The binder covers a patch of the large ribosomal subunit protein eL31, from the TACK group of archaea, where a strand near the N-terminus lies alongside the end of a helix, the loop that follows it and further strands. The binder is a 126-residue nanobody, numbered sequentially along its chain rather than by an antibody scheme. All structures and binding changes here come from computational modelling, not from measurement.

Target sequence: MSESKLDEIIFTVPLWKAYRTGRYRRAKKAILVLKEEILKRLKEDEGRIVIDQKLNQRIWARGIRKPPRKLLVKLRKQEDGKILVTLP

Starting nanobody: QVQLQESGGGLVMTGGSLRLSCAVSGRTSSLDFVAWFRQAPGKEREFVSGMNWKSGDLYSADSVKDRFTISRDKTKNTVYLQMNSLKPEDTAVYYCAAAKKVKLFAILRPESYDYWGQGTQVTVSS

Backbone model:
């Protein structure tokens, strides 16, 4: 039954670039960096990035100034062209 | 052009560890992606873990994400698969594969890979 999930990949996303911005904007920047790093790897693949709420909460978990410097995520390509990004 | 040689397979008990090696030689600068696949008896080859050859970005299948780690020694052009907490269902022939060009989700498909090693047997016993 779980064998039907062939379009899932686990990826370690570097988020350190979020720390180049002012400390009060790091968590917000980390979300933008996350999307940007995933889009770079998609290249010619068409797709909208959809960030799962639990993943967003994880980035903010230690407050606005201390997002994780890298994050393990699951990427799932959906039939409608969306790229769903979740925690593993 | 590119040759791949796996080593490090063997017999190990459940819960044990093995480290596989893949020596990469030839025109390695042309490579985009290197990955480990495995094939259990009666099943198709499946993606295990891989890395972008240029950026070093790491990817894995969900089933092994907490147990297997891919790495590279650039000085030796060798790719490793560290396999921990092994289970009987990890029993398979493990293959190293390389692609000159591949889109992200295509890394899961064996047909996207241009070069393959001969495989190394990993057997996990109870």
């Amino acid at each position: 039954m779980s064998e039907s999930k062939l379009d899932e990949i686990i990826f370690t996303v570097p988020l350190w670039k979020a720390y180049r911005t002012g400390r009060y904007r790091r968590a917000k920047k980390a979300i933008l960096v996350l999307k940007e790093e995933i889009l770079k790897r998609l290249k010619e693949d068409e797709g909208r990035i959809v960030i799962d709420q639990k993943l967003n909460q994880r980035i903010w978990a230690r407050g606005i100034r201390k997002p994780p410097r890298k994050l393990l995520v699951k990427l799932r390509k959906q039939e409608d062209g969306k790229i769903l990004v979740t925690l593993p | 052009q590119v040759q791949l040689q796996e080593s490090g397979g063997g017999l190990v008990m459940t819960g044990g560890s093995l480290r596989l090696s893949c020596a990469v030689s030839g025109r390695t600068s042309s490579l985009d992606f290197v990955a480990w696949f495995r094939q259990a008896p009666g099943k198709e080859r499946e993606f295990v873990s891989g890395m972008n050859w240029k950026s070093g970005d790491l990817y894995s299948a969900d089933s092994v994400k907490d147990r297997f780690t891919i790495s590279r020694d650039k000085t030796k052009n060798t790719v490793y698969l560290q396999m921990n907490s092994l289970k009987p269902e990890d029993t398979a022939v493990y293959y190293c594969a390389a692609a000159k060009k591949v889109k992200l989700f295509a890394i899961l498909r064996p047909e996207s890979y241009d070069y393959w090693g001969q495989g190394t047997q990993v057997t996990v016993s109870s």

At the start, the binder's L58 and S60 form backbone hydrogen bonds with the target's T12 and I10, and its Y59 lies against the target's I9 and F11. Its D57 and D62 make salt bridges with the target's R41 and K74. From CDR3, L104, F105, I107 and L108 gather around the target's I9. Every substitution is in the binder and is made on the running best, which is initially this design.

## Variant 1: L104P/F105Y

In this binder, L104P/F105Y is predicted to reduce binding sharply. Before the change, these CDR3 residues both touch the target's I9, with L104 also meeting R41 and F105 sitting among L42, L75, I83 and their neighbours. Afterwards, the model cannot place the binder reliably. Proline restricts the backbone, and tyrosine brings a hydroxyl into largely nonpolar surroundings, so either could be responsible.

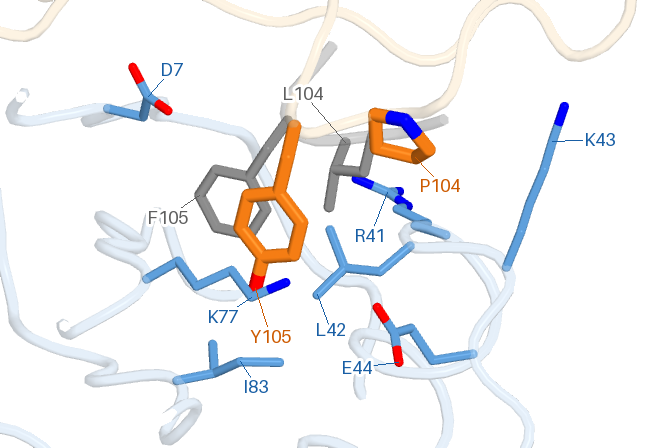
L104P/F105Y near the target's D7, R41, L42, K77 and I83, with old side chains in gray, new ones in orange and target residues in blue. Each close-up shows one of several predicted models, with close polar atoms joined by dashes; a bond that most other predictions lack is treated as absent in the text.

## Variant 2: Y59H

Versus the running best, the Y59H variant is probably the weaker binder. In CDR2, tyrosine spans the target's I9 and F11, whereas histidine reaches only F11. The binder's L108 gains a contact with the target's L6, and its K103 loses one with E44. The smaller, more polar ring seems to cover this hydrophobic stretch of strand less well.

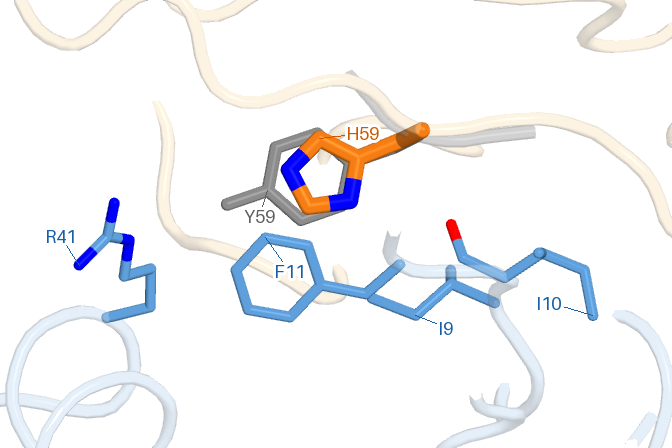
Y59H beside the target's I9, I10, F11 and R41.

## Variant 3: D32Y/K103R

The D32Y/K103R variant, set against the running best, is predicted to be a roughly equivalent binder. In CDR1, D32 only grazes the target's K43, and tyrosine finds no lasting partner. In CDR3, K103 lies against the target's E44 and D45, while arginine keeps to D45 and forms a salt bridge with it. An exposed charge pair competes with water, which may explain the lack of a net gain. The starting design remains the running best.

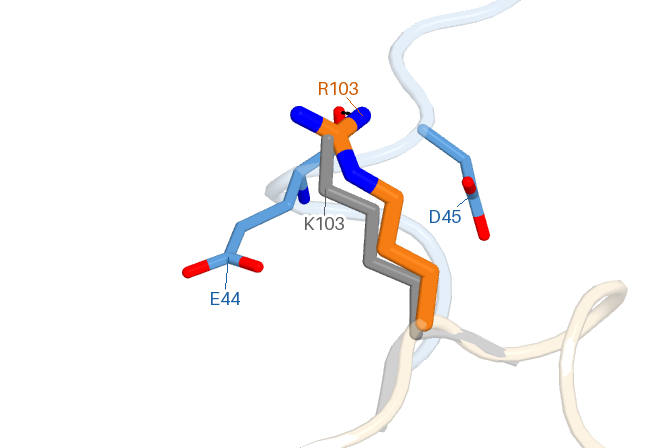
K103R beside the target's E44 and D45.

## Variant 4: V102A

Shown here is this binder carrying V102A, which is predicted to outperform the running best. Valine at this CDR3 position has no consistent contact, but with alanine the backbone hydrogen-bonds to the target's K43. The binder's L104 gives up I9 and gains a backbone hydrogen bond with R41, while its K103 meets K43 and its framework F47 meets I9. Removing a branched side chain probably lets the loop settle against the end of the target's helix. V102A is carried forward.

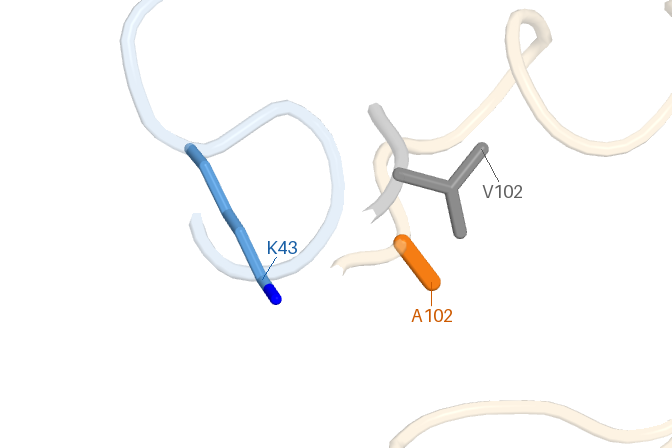
V102A beside the target's K43.

## Variant 5: K101R/K103G

In this binder, K101R/K103G is not expected to alter binding appreciably. In CDR3, K103 now lies against the target's K43 and forms a salt bridge with E44, while glycine merely brushes R41, L42 and K43. K101 has no stable partner, but arginine there takes over the bridge to E44, at the price of approaching the positive K43. Gains and losses may cancel, and neither substitution is kept.

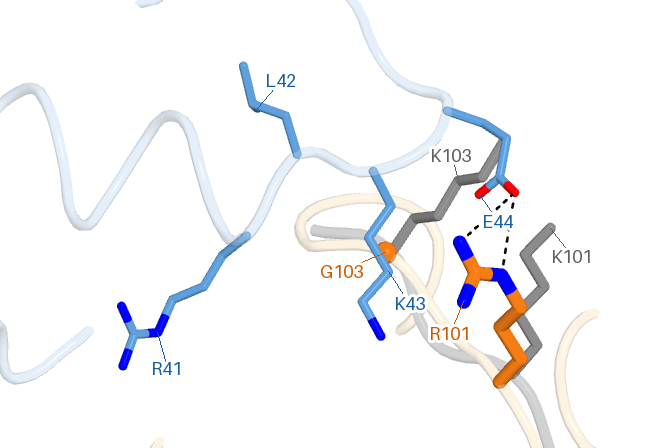
K101R/K103G near the target's R41, L42, K43 and E44.

## Variant 6: Y59P/F105Y

Versus the running best, the Y59P/F105Y variant is probably a much weaker binder. Y59 covers the target's I9 and F11, and F105 nestles against L42, L75 and I83, but the variant yields no dependable complex. Proline removes the ring and may distort the backbone between the binder's hydrogen-bonding L58 and S60. F105Y has now appeared in two steep declines, though never alone.

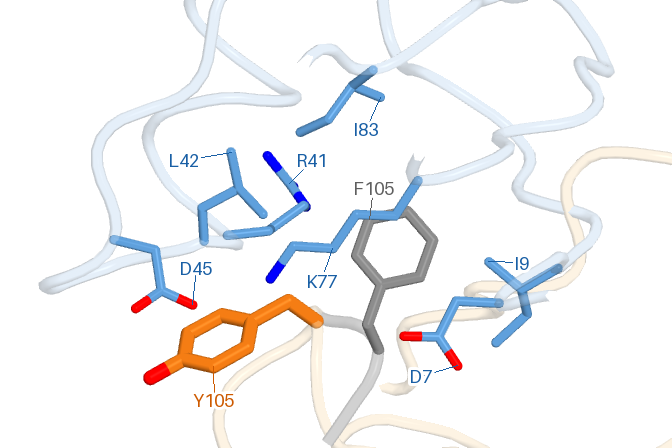
F105Y, with the variant laid onto the earlier design's pose, near the target's I9, L42, K77 and I83.

## Variant 7: F33I/K103G

The F33I/K103G variant, set against the running best, is predicted to be a stronger binder. Neither residue at CDR1 position 33 keeps contact with the target. Glycine at 103 again trades the K43 contact and E44 salt bridge for glancing contacts. The binder's L104 regains the target's I9, and its F105 touches D45 and hydrogen-bonds to it through the backbone, while its L108 and R109 lose D7.

CDR3 appears to reseat itself. Since K103G gave no net gain alongside K101R, F33I may help indirectly, or K101R may have masked a benefit. Both F33I and K103G are carried forward.

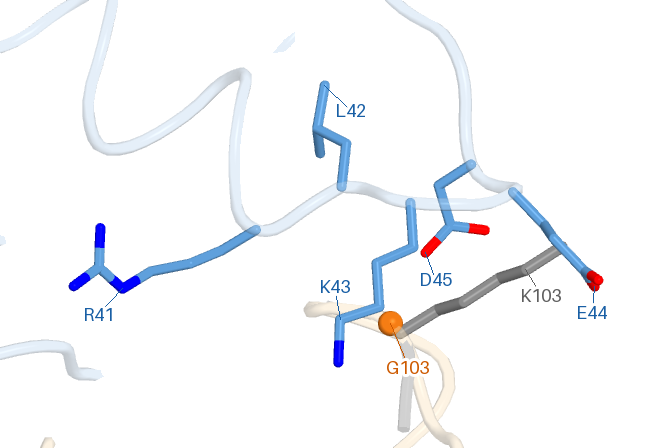
K103G beside the target's R41, L42, K43, E44 and D45.

## Variant 8: Y59N/L108F

Shown here is this binder carrying Y59N/L108F, which is predicted to underperform the running best. Asparagine keeps the target's I9, loses F11 and hydrogen-bonds to the backbone of I10. In CDR3, phenylalanine adds the target's E8 to leucine's contacts with L6 and I9. The whole binder shifts: its D57 gains hydrogen bonds to T12, but the salt bridges from D57 to the target's R41 and from D32 to K43 break. The new hydrogen bonds apparently do not repay these losses.

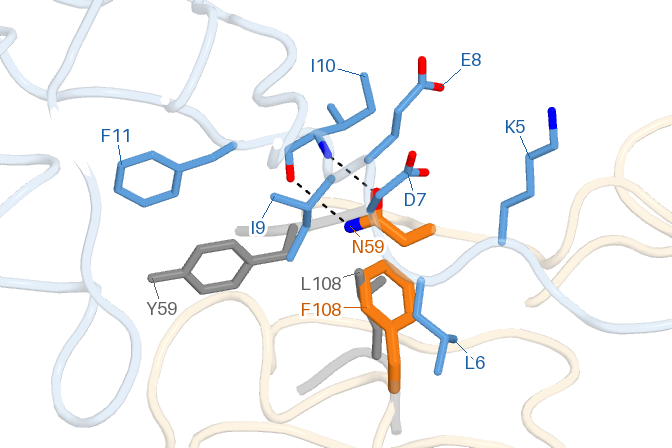
Y59N/L108F along the target's K5 to F11.

## Variant 9: D32E/G103S

In this binder, D32E/G103S is predicted to boost binding. Aspartate and glutamate at 32 both form a salt bridge with the target's K43. Serine rests against that same lysine, which glycine only skimmed, while the binder's F105 lets go of D45. The longer acid may reach K43 more comfortably, and serine may steady the loop, but their contributions cannot be separated. Both join the running best.

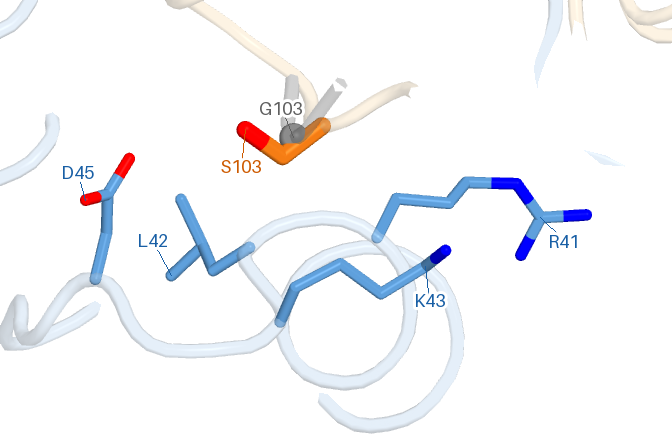
G103S beside the target's R41, L42, K43 and D45.

## Variant 10: E32R/F105Y

Versus the running best, the E32R/F105Y variant is probably far weaker. No trustworthy binding mode emerges. Arginine replaces the acidic partner of the target's K43 with a like charge, and tyrosine again adds a hydroxyl near the target's I9, L42, L75 and I83. The same result with three different companions casts suspicion on F105Y, although each companion could be harmful itself.

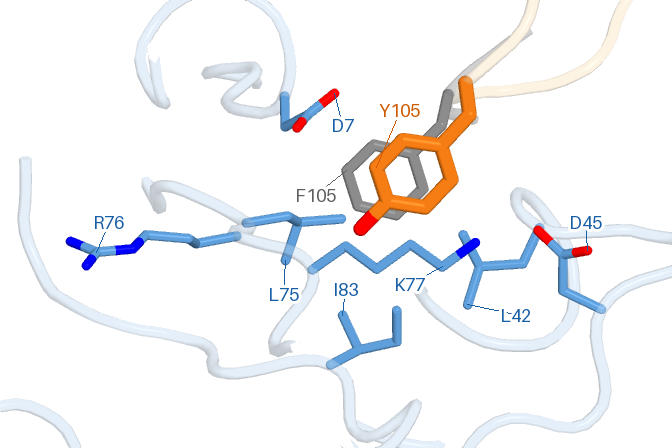
F105Y among the target's D7, L42, D45, L75, R76, K77 and I83.

## Variant 11: F105L/I107Y

The F105L/I107Y variant, set against the running best, is expected to bind about equally well. Leucine leaves phenylalanine's hydrophobic partners, lying instead against the target's D45 and K77 with a backbone hydrogen bond to D45. Tyrosine at 107 touches I9, as isoleucine does. The binder's Y59 and S103 gain hydrogen bonds to R41 and D45, while its L58 and A102 lose theirs to T12 and K43. Phenylalanine is thus replaceable in this pairing, perhaps because the interface rearranges to compensate. Neither substitution is kept.

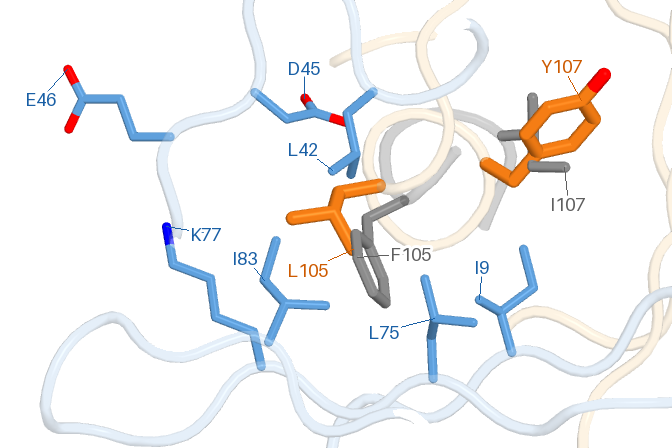
F105L/I107Y near the target's I9, L42, D45, L75, K77 and I83.

## Variant 12: Y59R

Shown here is this binder carrying Y59R, which is predicted to fall far short of the running best. Tyrosine's cover over the target's I9 and F11 gives way to an uncertain complex. This single substitution suggests that a positive charge is poorly suited to a nonpolar surface with the target's R41 nearby.

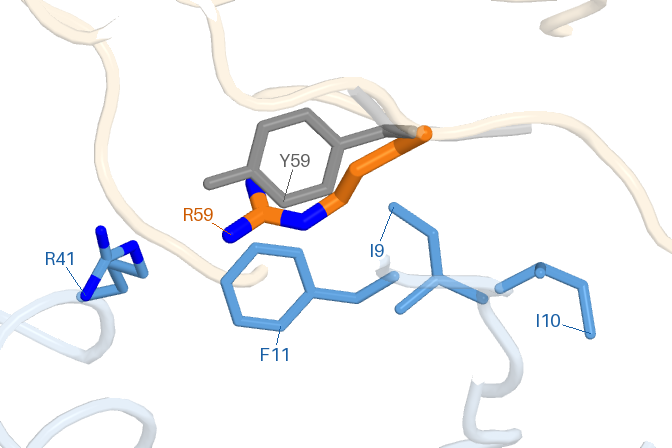
Y59R, with the variant laid onto the earlier design's pose, near the target's I9, I10, F11 and R41.

## Variant 13: D57I/Y59Q

In this binder, D57I/Y59Q is predicted to reduce binding greatly. In CDR2, isoleucine keeps aspartate's contact with the target's F11 and adds P14, but cannot form the salt bridge to R41. Glutamine retains I9 and loses F11. The binder's L104 gains F11, while its F105 loses I9. Removing a charge pair and an aromatic ring together plausibly undermines this side of the interface.

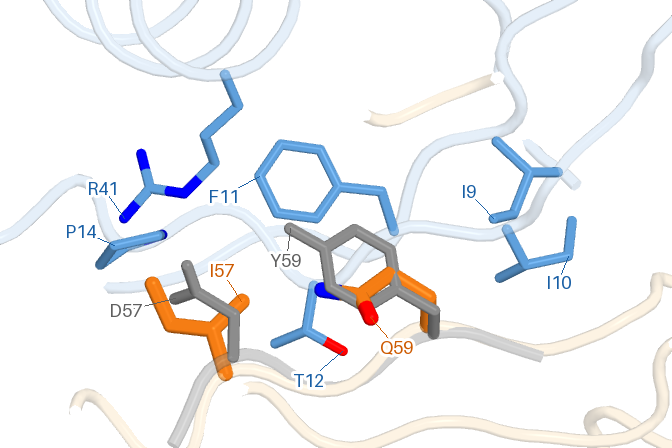
D57I/Y59Q near the target's I9 to T12, P14 and R41.

## Variant 14: Y59W/L108F

Versus the running best, the Y59W/L108F variant is probably much the weaker binder. Y59 and L108 flank the target's I9, reaching F11 and L6 respectively, and with both enlarged the model finds no convincing fit. Crowding is a possible cause, though either substitution could account for it.

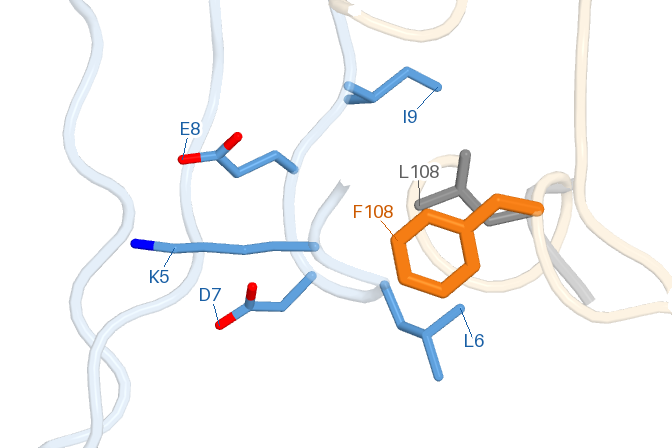
L108F beside the target's K5 to I9.

## Variant 15: E32D/L108S

The E32D/L108S variant, set against the running best, is predicted to be a weaker binder. Aspartate preserves the salt bridge with the target's K43, but serine makes only faint contact where leucine lay against L6 and I9. The binder's K101 gains a salt bridge with E44, and its S103 and L104 gain hydrogen bonds to D45, as S103 leaves K43. Lost hydrophobic contact is a reasonable explanation, though the shorter acid may also matter.

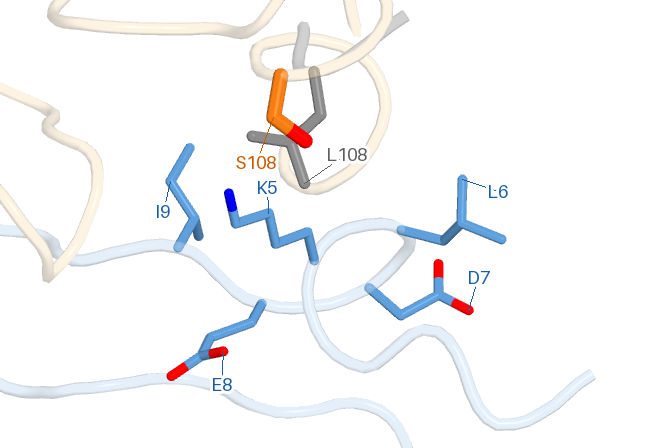
L108S beside the target's K5 to I9.

## Variant 16: A102L/L108K

Shown here is this binder carrying A102L/L108K, which is expected to underperform the running best by a wide margin. Its position on the target is unresolved. Leucine restores bulk where alanine's backbone approaches the target's K43, and lysine puts a charge where leucine meets L6 and I9. Either could disrupt CDR3.

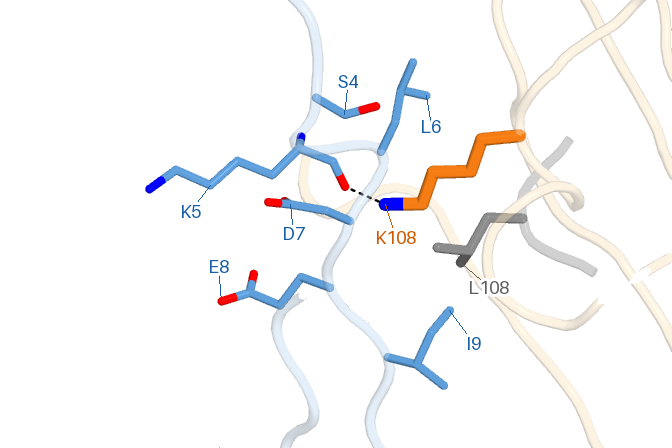
L108K beside the target's S4 to I9.

## What this target wants

The best design is variant 9, which carries D32E/F33I/V102A/K103S relative to the start and is predicted to bind far better, with a confidently modelled interface.

Final nanobody: QVQLQESGGGLVMTGGSLRLSCAVSGRTSSLEIVAWFRQAPGKEREFVSGMNWKSGDLYSADSVKDRFTISRDKTKNTVYLQMNSLKPEDTAVYYCAAAKKASLFAILRPESYDYWGQGTQVTVSS

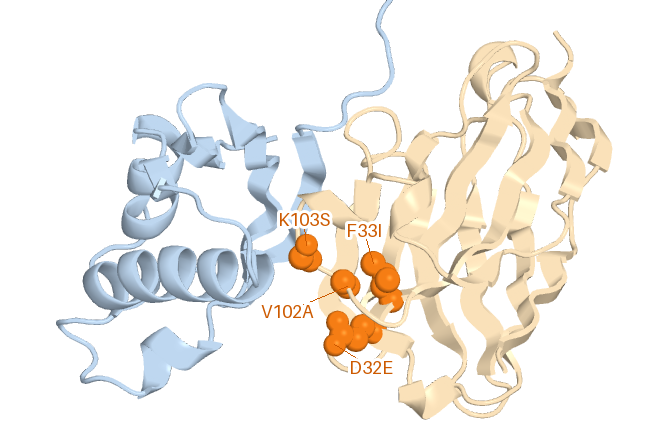
The whole final complex, with the target in pale blue, the binder in pale orange and side chains that differ from the start as orange spheres.

The predictions favor a binder that pairs its backbone with the target's I10 and T12, through S60 and L58, and surrounds the target's I9 with hydrophobic side chains. Tyrosine is preferred at binder position 59, where every variant with a replacement fares worse. L104, F105, I107 and L108 supply the CDR3 packing, with F105L/I107Y a comparable alternative.

At the end of the target's helix, the predictions favor small residues: alanine at binder position 102, which appears to let the backbone hydrogen-bond, and serine at 103. The binder's acidic E32, D57 and D62 complement the target's K43, R41 and K74. I33 accompanies a predicted gain without any lasting contact.

The clearest thing to avoid is arginine at binder position 59, with histidine there also unfavorable. On the evidence of paired substitutions only, the predictions also discourage tyrosine at 105, proline at 59 or 104, bulk at 102, a positive charge at 32, loss of the acid at 57, and replacing L108 with a polar, charged or aromatic side chain.